Side-chain swaps in a nanobody against an actinomycete serine protease

The target is a protein from Actinomycetes annotated as a serine protease, and the sequence used here may be just one domain of it.

Target sequence: MNEARKQAGLVSLRTDEQLRTAARRHSVDMAERGYCAHESPDGVTPGQRMRAAGHPRPGGENVATGQGSPHAVMSAWMRSPGHRANILHPDFRTIGVGVDLGRGGPWWTQNFGY

The binder is a nanobody, a single antibody domain with three variable loops, CDR1 to CDR3.

Starting nanobody: QVQLQQSGGGLVQAGGSLRLSCAASGRTSDIVNMGWFRQAPGKEREFVGGIFVISGRATYADSVRGRFTISRDDAKATVYLQMNSLKPEDTAVYYCATLERIDDSGLRYSKRIWGQGTQVTVSS

The predicted pose of the binder on its target:
Amino acid sequence: MNEARKQAGLVSLRTDEQLRTAARRHSVDMAERGYCAHESPDGVTPGQRMRAAGHPRPGGENVATGQGSPHAVMSAWMRSPGHRANILHPDFRTIGVGVDLGRGGPWWTQNFGY
Amino acid sequence: QVQLQQSGGGLVQAGGSLRLSCAASGRTSDIVNMGWFRQAPGKEREFVGGIFVISGRATYADSVRGRFTISRDDAKATVYLQMNSLKPEDTAVYYCATLERIDDSGLRYSKRIWGQGTQVTVSS
Repeated sequence: MNEARKQAGLVSLRTDEQLRTAARRHSVDMAERGYCAHESPDGVTPGQRMRAAGHPRPGGENVATGQGSPHAVMSAWMRSPGHRANILHPDFRTIGVGVDLGRGGPWWTQNFGY
Repeated sequence: QVQLQQSGGGLVQAGGSLRLSCAASGRTSDIVNMGWFRQAPGKEREFVGGIFVISGRATYADSVRGRFTISRDDAKATVYLQMNSLKPEDTAVYYCATLERIDDSGLRYSKRIWGQGTQVTVSS
């Protein structure tokens, strides 16, 4: 992820443990309940999850299911304009990544913060 | 693409009951979850309850737990919301909602699809 930002002339994102916690929780939920979306079936948003994990400035989120490696999921996200915009967002400073290997997976979540 | 048709609703006295229906048509095999949200005048839309297709497990908002029950008829691709012990605070437009699997640009997503909404009014 930070290699793509470096090639675009952007600062590297710092790993944030609170965003990682939120991302892991969301990947687990997607795997357990069998969906791939930003908003949970219960209506919980990415910002709500990131704040619940303690991060003060939620930014964005990318999700995916089925890609078998970090390289594969990054390639898929970079081909998608909306997901690429999050990865290359000039104002994001922090990132947390979660993955769950449950049935139908892997289930990937990237959470971004300011 | 999935389409949702709602039925039921109307006016009922406090303490009464209503049953809402939501029938799905189109590519119903792509449905992950079906459920209900509601929006009262001047308030934000809120989750009421939902049921997952694979597990059959239903979840409910705290405000309706014990009073509302979700059931599903798989053969008809229809979900029901049985609302008992209704209160004036339950007055709202009720929206059926589903998560449908889609594939775009090699990424698999679940997209939320909404029904047209139905008014439920609970008088004191």

Residues are numbered sequentially along each chain, with no antibody numbering scheme. The site takes in the target's R33 and the loop after it, including Y35, C36 and E39 through G43. It continues across a strand, V63 to T65, to the helical residues A76, W77 and H83.

At the start, the nanobody's N33, F47, F52 and L99 gather around target P41. In CDR3, L107 and Y109 meet target H83, S110 hydrogen-bonds to the backbone of target C36, and R112 forms a salt bridge with target E39.

All structures and binding effects here come from computation, with nothing measured. Each round makes one swap in the parent, the best design so far, and is judged against it.

What does Y109H do in CDR3? Result: computed binding goes up, and this design becomes the parent. Tyrosine lay against target H83 and hydrogen-bonded to it. The smaller histidine instead rests on target V63 and bonds to its backbone, while binder S105 picks up target S80. A ring without tyrosine's projecting hydroxyl may fit more easily beside the strand.

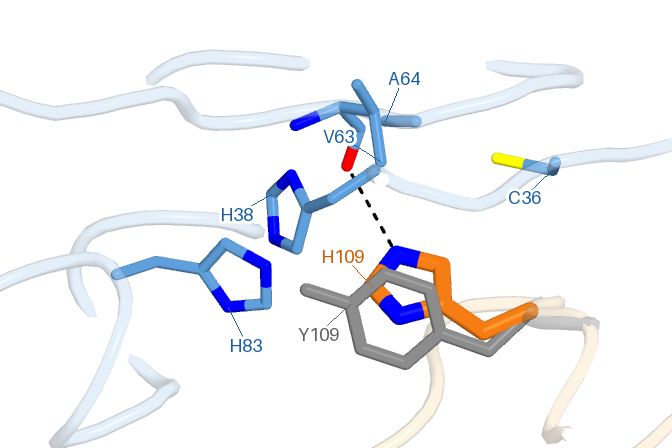
Y109H near target V63 and H83, with the old side chain in gray, the new one in orange and target residues in blue. The close-ups each come from a single predicted structure, whose polar contacts are dashed; the discussion ignores those that don't recur across predictions.

How does N33Y, in CDR1, compare? Result: the swap is predicted to strengthen binding and is carried forward. In the parent, asparagine only grazes target P41, whereas tyrosine settles against it. Aromatic rings often stack well on proline, which is a plausible source of the gain.

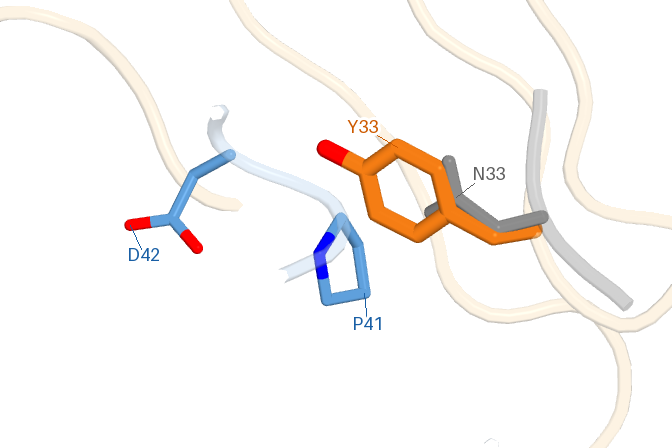
N33Y beside target P41 and D42.

What happens with F52W in CDR2? Result: computed binding goes down, so the parent stays. Phenylalanine touches target R33 and P41. Tryptophan keeps both and adds target Y35, and binder R112 also reaches P41. The added contacts don't explain the loss, though the larger ring may be awkward to accommodate.

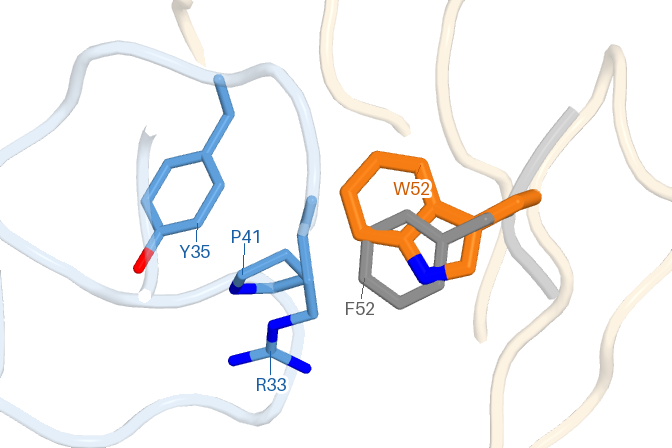
F52W with target R33, Y35 and P41.

And F52P, at the same position? Result: the nanobody is more likely to bind, by the model, and proline joins the parent. It keeps target R33 but gives up P41. Elsewhere, binder V32 gains target Y35 and R112 gains P41, while binder F37 leaves target G43 and L107 leaves A76. Proline ahead of phenylalanine, and phenylalanine ahead of tryptophan, suggests that a compact residue here lets the neighboring loops settle. Proline may also stiffen CDR2.

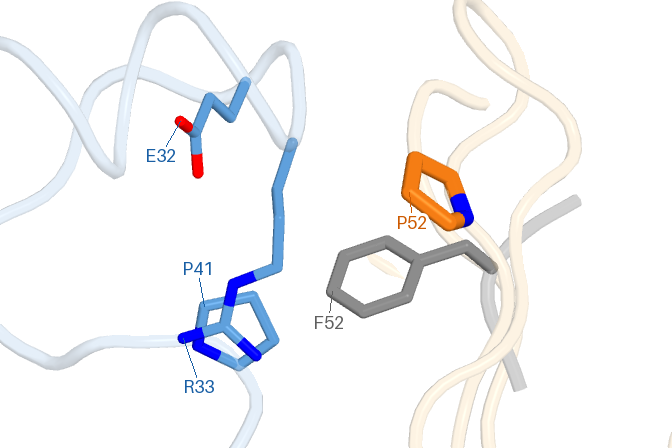
F52P with target E32, R33 and P41.

What follows from L107K in CDR3? Result: it is predicted to weaken binding sharply. Leucine rested on target H83, but lysine only brushes S80. Binder H109 also loses its hold on target V63, hydrogen bond included. A flexible, charged side chain probably makes a poor cover for this largely nonpolar patch.

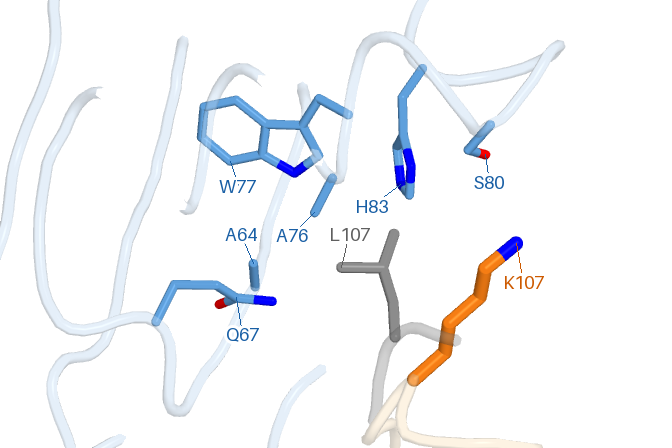
L107K facing target A76, W77, S80 and H83.

How does Y33N fare, bringing back the starting residue? Result: computed binding drops, and tyrosine stays. In the current parent, the binder's Y33 touches both R33 and P41 on the target. Asparagine reaches only P41, and a new contact between binder H109 and target H83 does not make up the difference. The preference for tyrosine thus holds with proline at 52 as well.

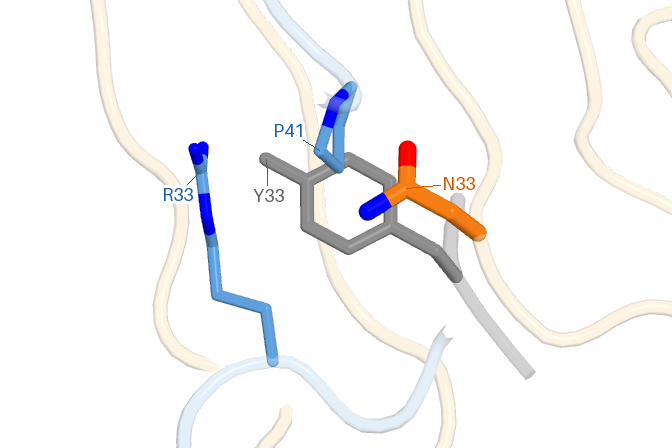
Y33N next to target R33 and P41.

What about Y33R? Result: by the model, the nanobody is far less likely to bind. Arginine still meets target P41, but it brings a positive charge close to the target's own R33. Binder P52 loses that same residue, and V32 loses target Y35. Repulsion probably adds to the cost of removing the aromatic ring.

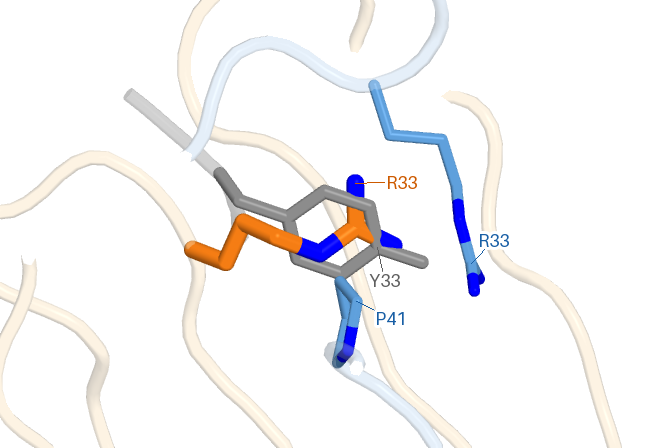
Y33R next to target R33 and P41.

Where does L107Q leave the complex? Result: the swap is predicted to destabilize it. Glutamine replaces leucine's nonpolar contact with target H83 by a hydrogen bond, and it both touches target A76 and bonds to its backbone. Binder I54 gains target R33, but H109 again comes away from V63. The new bonds may not repay the cost of stripping water from an amide and disturbing H109.

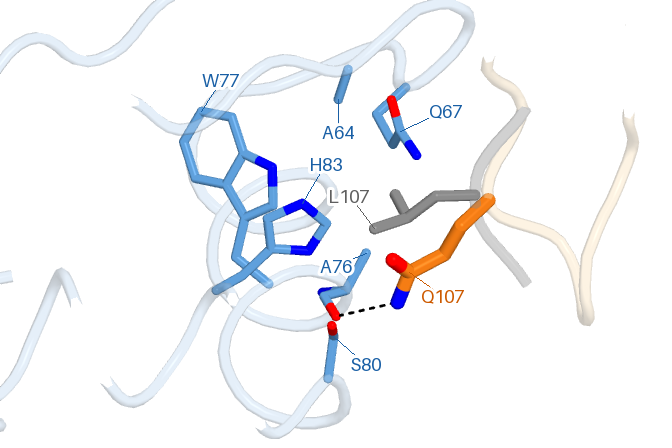
L107Q facing target A76, W77 and H83.

What is the effect of S110H in CDR3? Result: computed binding falls steeply. Serine hydrogen-bonds to the backbone of target C36, in part through its own backbone. Histidine retains that bonding and adds contact with target Y35 and C36, while binder L107 regains target A76. The contacts offer no clear cause, but a ring may be too bulky where two backbones run so close.

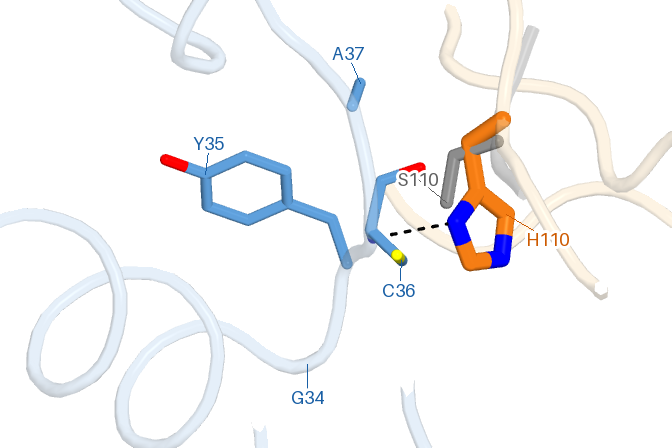
S110H alongside target Y35, C36 and A37.

How does the model treat L107A? Result: it predicts much weaker binding. Alanine makes no lasting contact with the target, so leucine's contact with H83 is gone, and binder H109 once more lets go of target V63. Alanine is nonpolar too, which suggests that position 107 needs reach as well as hydrophobic character.

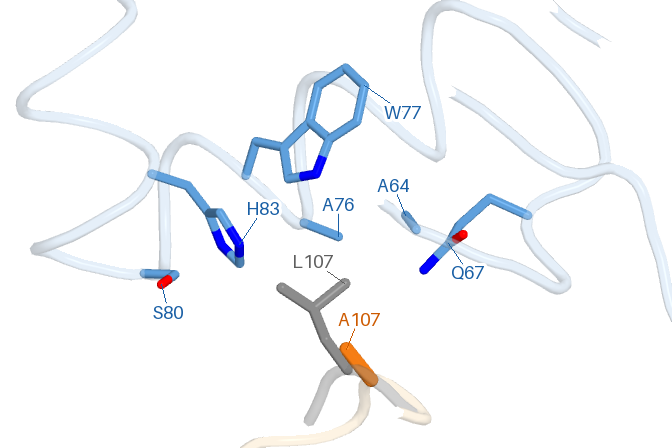
L107A facing target A76, W77 and H83.

What comes of L99I, near the start of CDR3? Result: the complex is predicted to be strongly destabilized. Leucine touches both target Y35 and P41, while isoleucine keeps only P41, although binder L107 gains target A76. The two side chains are the same size, but isoleucine branches closer to the backbone. That shape probably keeps it from reaching Y35.

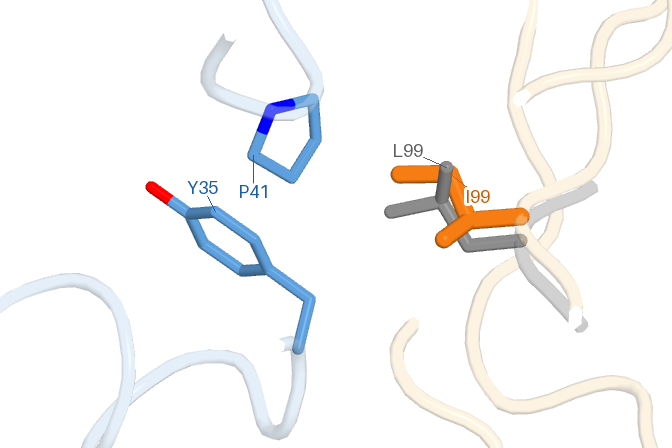
L99I with target Y35 and P41.

Does I54Q, in CDR2, change anything? Result: computed binding is about the same, and the parent is kept. Isoleucine sits at the very edge of target R103, and glutamine makes fuller contact with it. This looks like the rim of the interface, where touching a flexible arginine may be worth little.

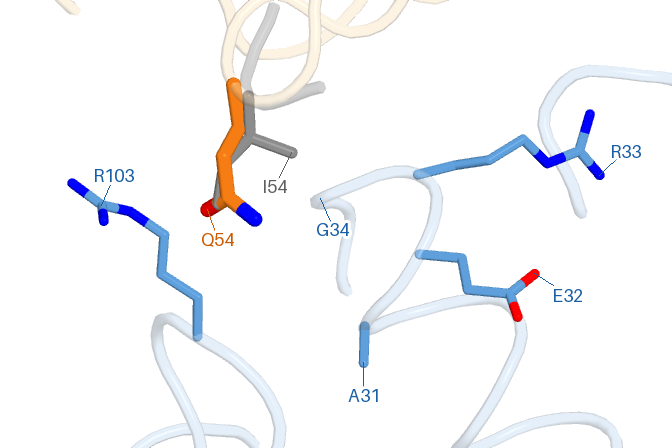
I54Q near target R33 and R103.

How does R108K play out in CDR3? Result: predicted binding weakens. Arginine and lysine are both positive, and both lie against target T65. The visible difference is next door, where binder H109 stops resting on target V63. Arginine's broad, flat tip may support this stretch of loop better, though the evidence is indirect.

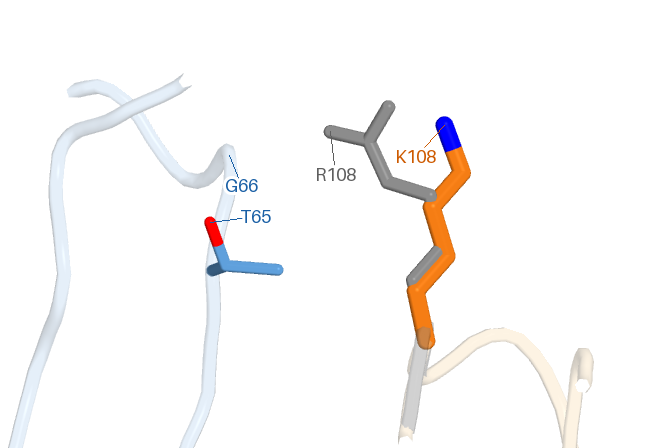
R108K beside target T65 and G66.

What does I54V do? Result: the model sees essentially no change in binding, so isoleucine remains. The shorter valine gives up the faint contact with target R103 and finds no other. Since neither more nor less contact with R103 makes a clear difference, position 54 seems to contribute little.

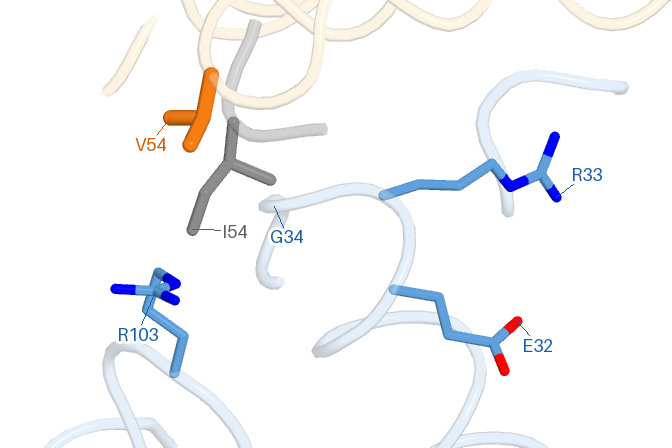
I54V near target R33 and R103.

What happens with Y33E? Result: computed binding goes down a long way. Glutamate keeps target P41 but loses tyrosine's contact with target R33, and it forms no salt bridge there despite the opposite charge. Both charges have now fared badly at this position, which points to the missing ring as a shared cause.

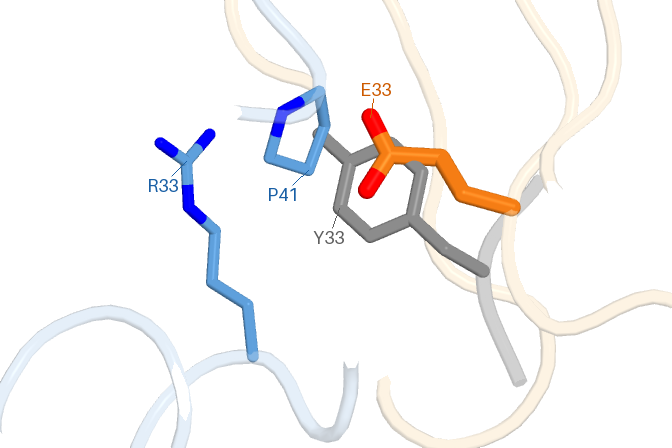
Y33E next to target R33 and P41.

How does L107F compare with the parent? Result: it is predicted to stabilize the complex, and this design becomes the new parent. Where leucine touched only target H83, phenylalanine spreads across A64, A76, W77, S80 and H83. Binder I54 gains target R33, and H109 loses its side-on contact with V63 but keeps the hydrogen bond. A broad nonpolar ring appears to fill this hollow in a way that leucine, lysine, glutamine and alanine do not.

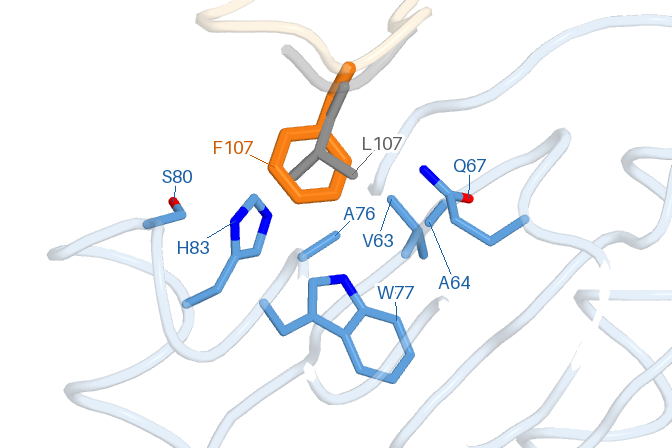
L107F among target A64, A76, W77, S80 and H83.

What about H109F, two residues along? Result: computed binding holds roughly level, and histidine stays. Phenylalanine cannot make histidine's hydrogen bond to the backbone of target V63, but it nestles against C36, V63 and H83. Nonpolar contact seems to compensate for the lost bond, so this spot accepts either ring.

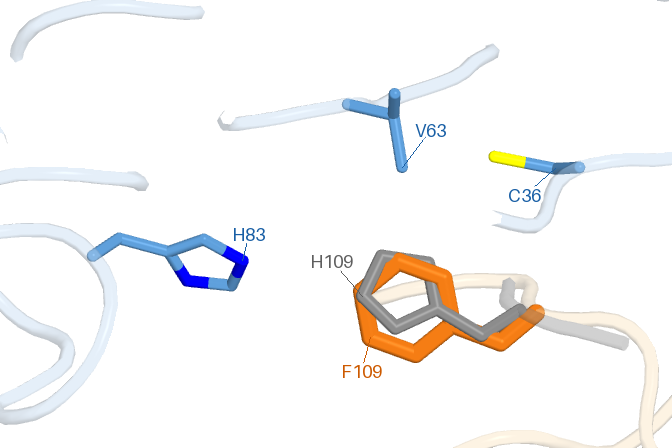
H109F with target C36, V63 and H83.

Where does Y33L lead? Result: the nanobody is much less likely to bind, by the model. Leucine touches target P41, as tyrosine does in this parent, but the whole nanobody docks in a different pose, so the contacts are hard to compare. Being hydrophobic is apparently not enough here, and tyrosine's flat ring may help set the orientation.

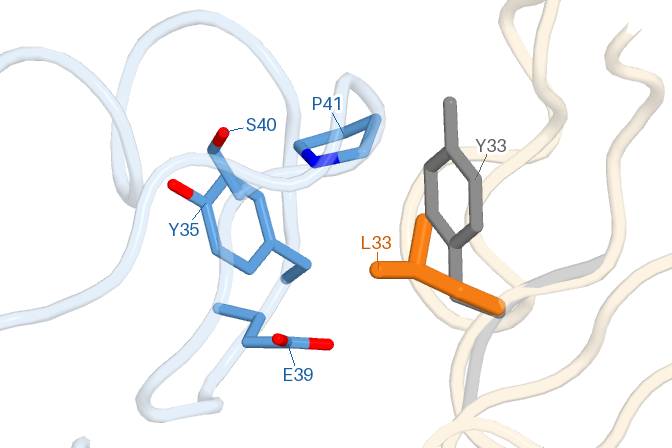
Y33L near target Y35 and P41, with the old binder laid onto the new pose.

And what does F107G do? Result: predicted binding drops sharply, and phenylalanine is retained. Glycine has no side chain, and all the ring's contacts, from target A64 to H83, disappear. Binder H109 loses its bond to target V63 and I54 loses target R33 and R103, with only a new contact between V32 and target G34 in return. The ring probably anchors the interface beyond its own hollow.

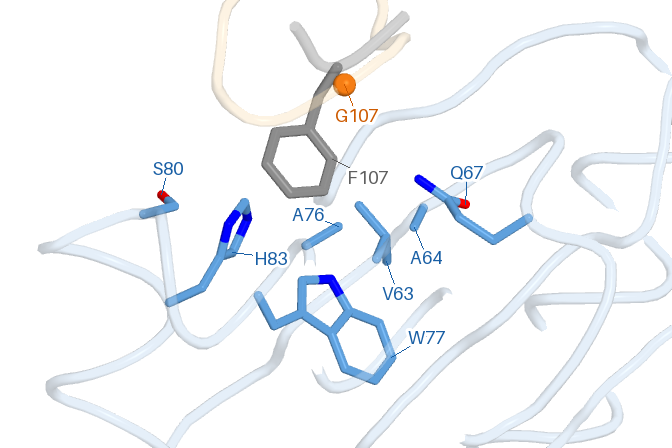
F107G facing target A64, A76, W77, S80 and H83.

The best design overall is N33Y/F52P/L107F/Y109H. It is predicted to bind far better than the starting nanobody, and the model is confident in its interface.

Final nanobody: QVQLQQSGGGLVQAGGSLRLSCAASGRTSDIVYMGWFRQAPGKEREFVGGIPVISGRATYADSVRGRFTISRDDAKATVYLQMNSLKPEDTAVYYCATLERIDDSGFRHSKRIWGQGTQVTVSS

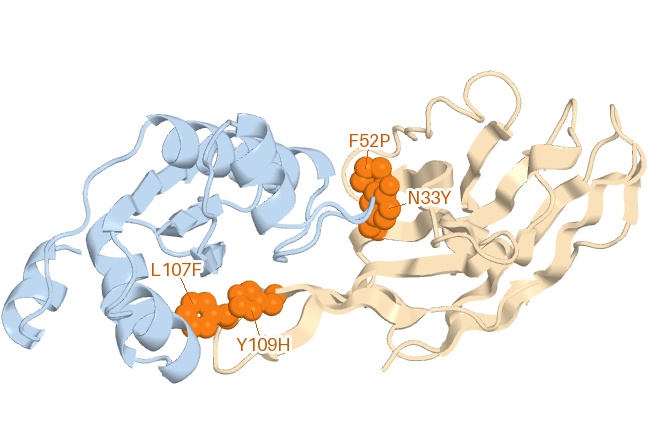
The whole final complex, with the target in pale blue, the binder in pale orange and the side chains that differ from the start as orange spheres.

The predictions favor a binder that covers two patches of this target. At the hollow lined by target A64, A76, W77, S80 and H83, they favor a large nonpolar ring at binder position 107, with phenylalanine ahead of leucine, and polar, charged or tiny residues behind. Around target P41, Y35 and R33, they favor tyrosine at binder position 33, leucine at 99 and a compact proline at 52.

Between those patches, the preferred design has a small serine at 110 against the backbone of target C36, histidine or phenylalanine at 109 beside target V63, and arginine at 108 over target T65. Binder R112 keeps its salt bridge to target E39, and framework residues F37 and F47 lie against target D42, though none of these was varied. Position 54 tolerates isoleucine, valine or glutamine.

The choices to avoid, by the model, are a charge, asparagine or leucine at 33, extra bulk at 52 or 110, and the seemingly mild swaps L99I and R108K. Added contacts alone are a poor guide on this surface, where the predictions seem to reward side chains that fit without displacing their neighbors.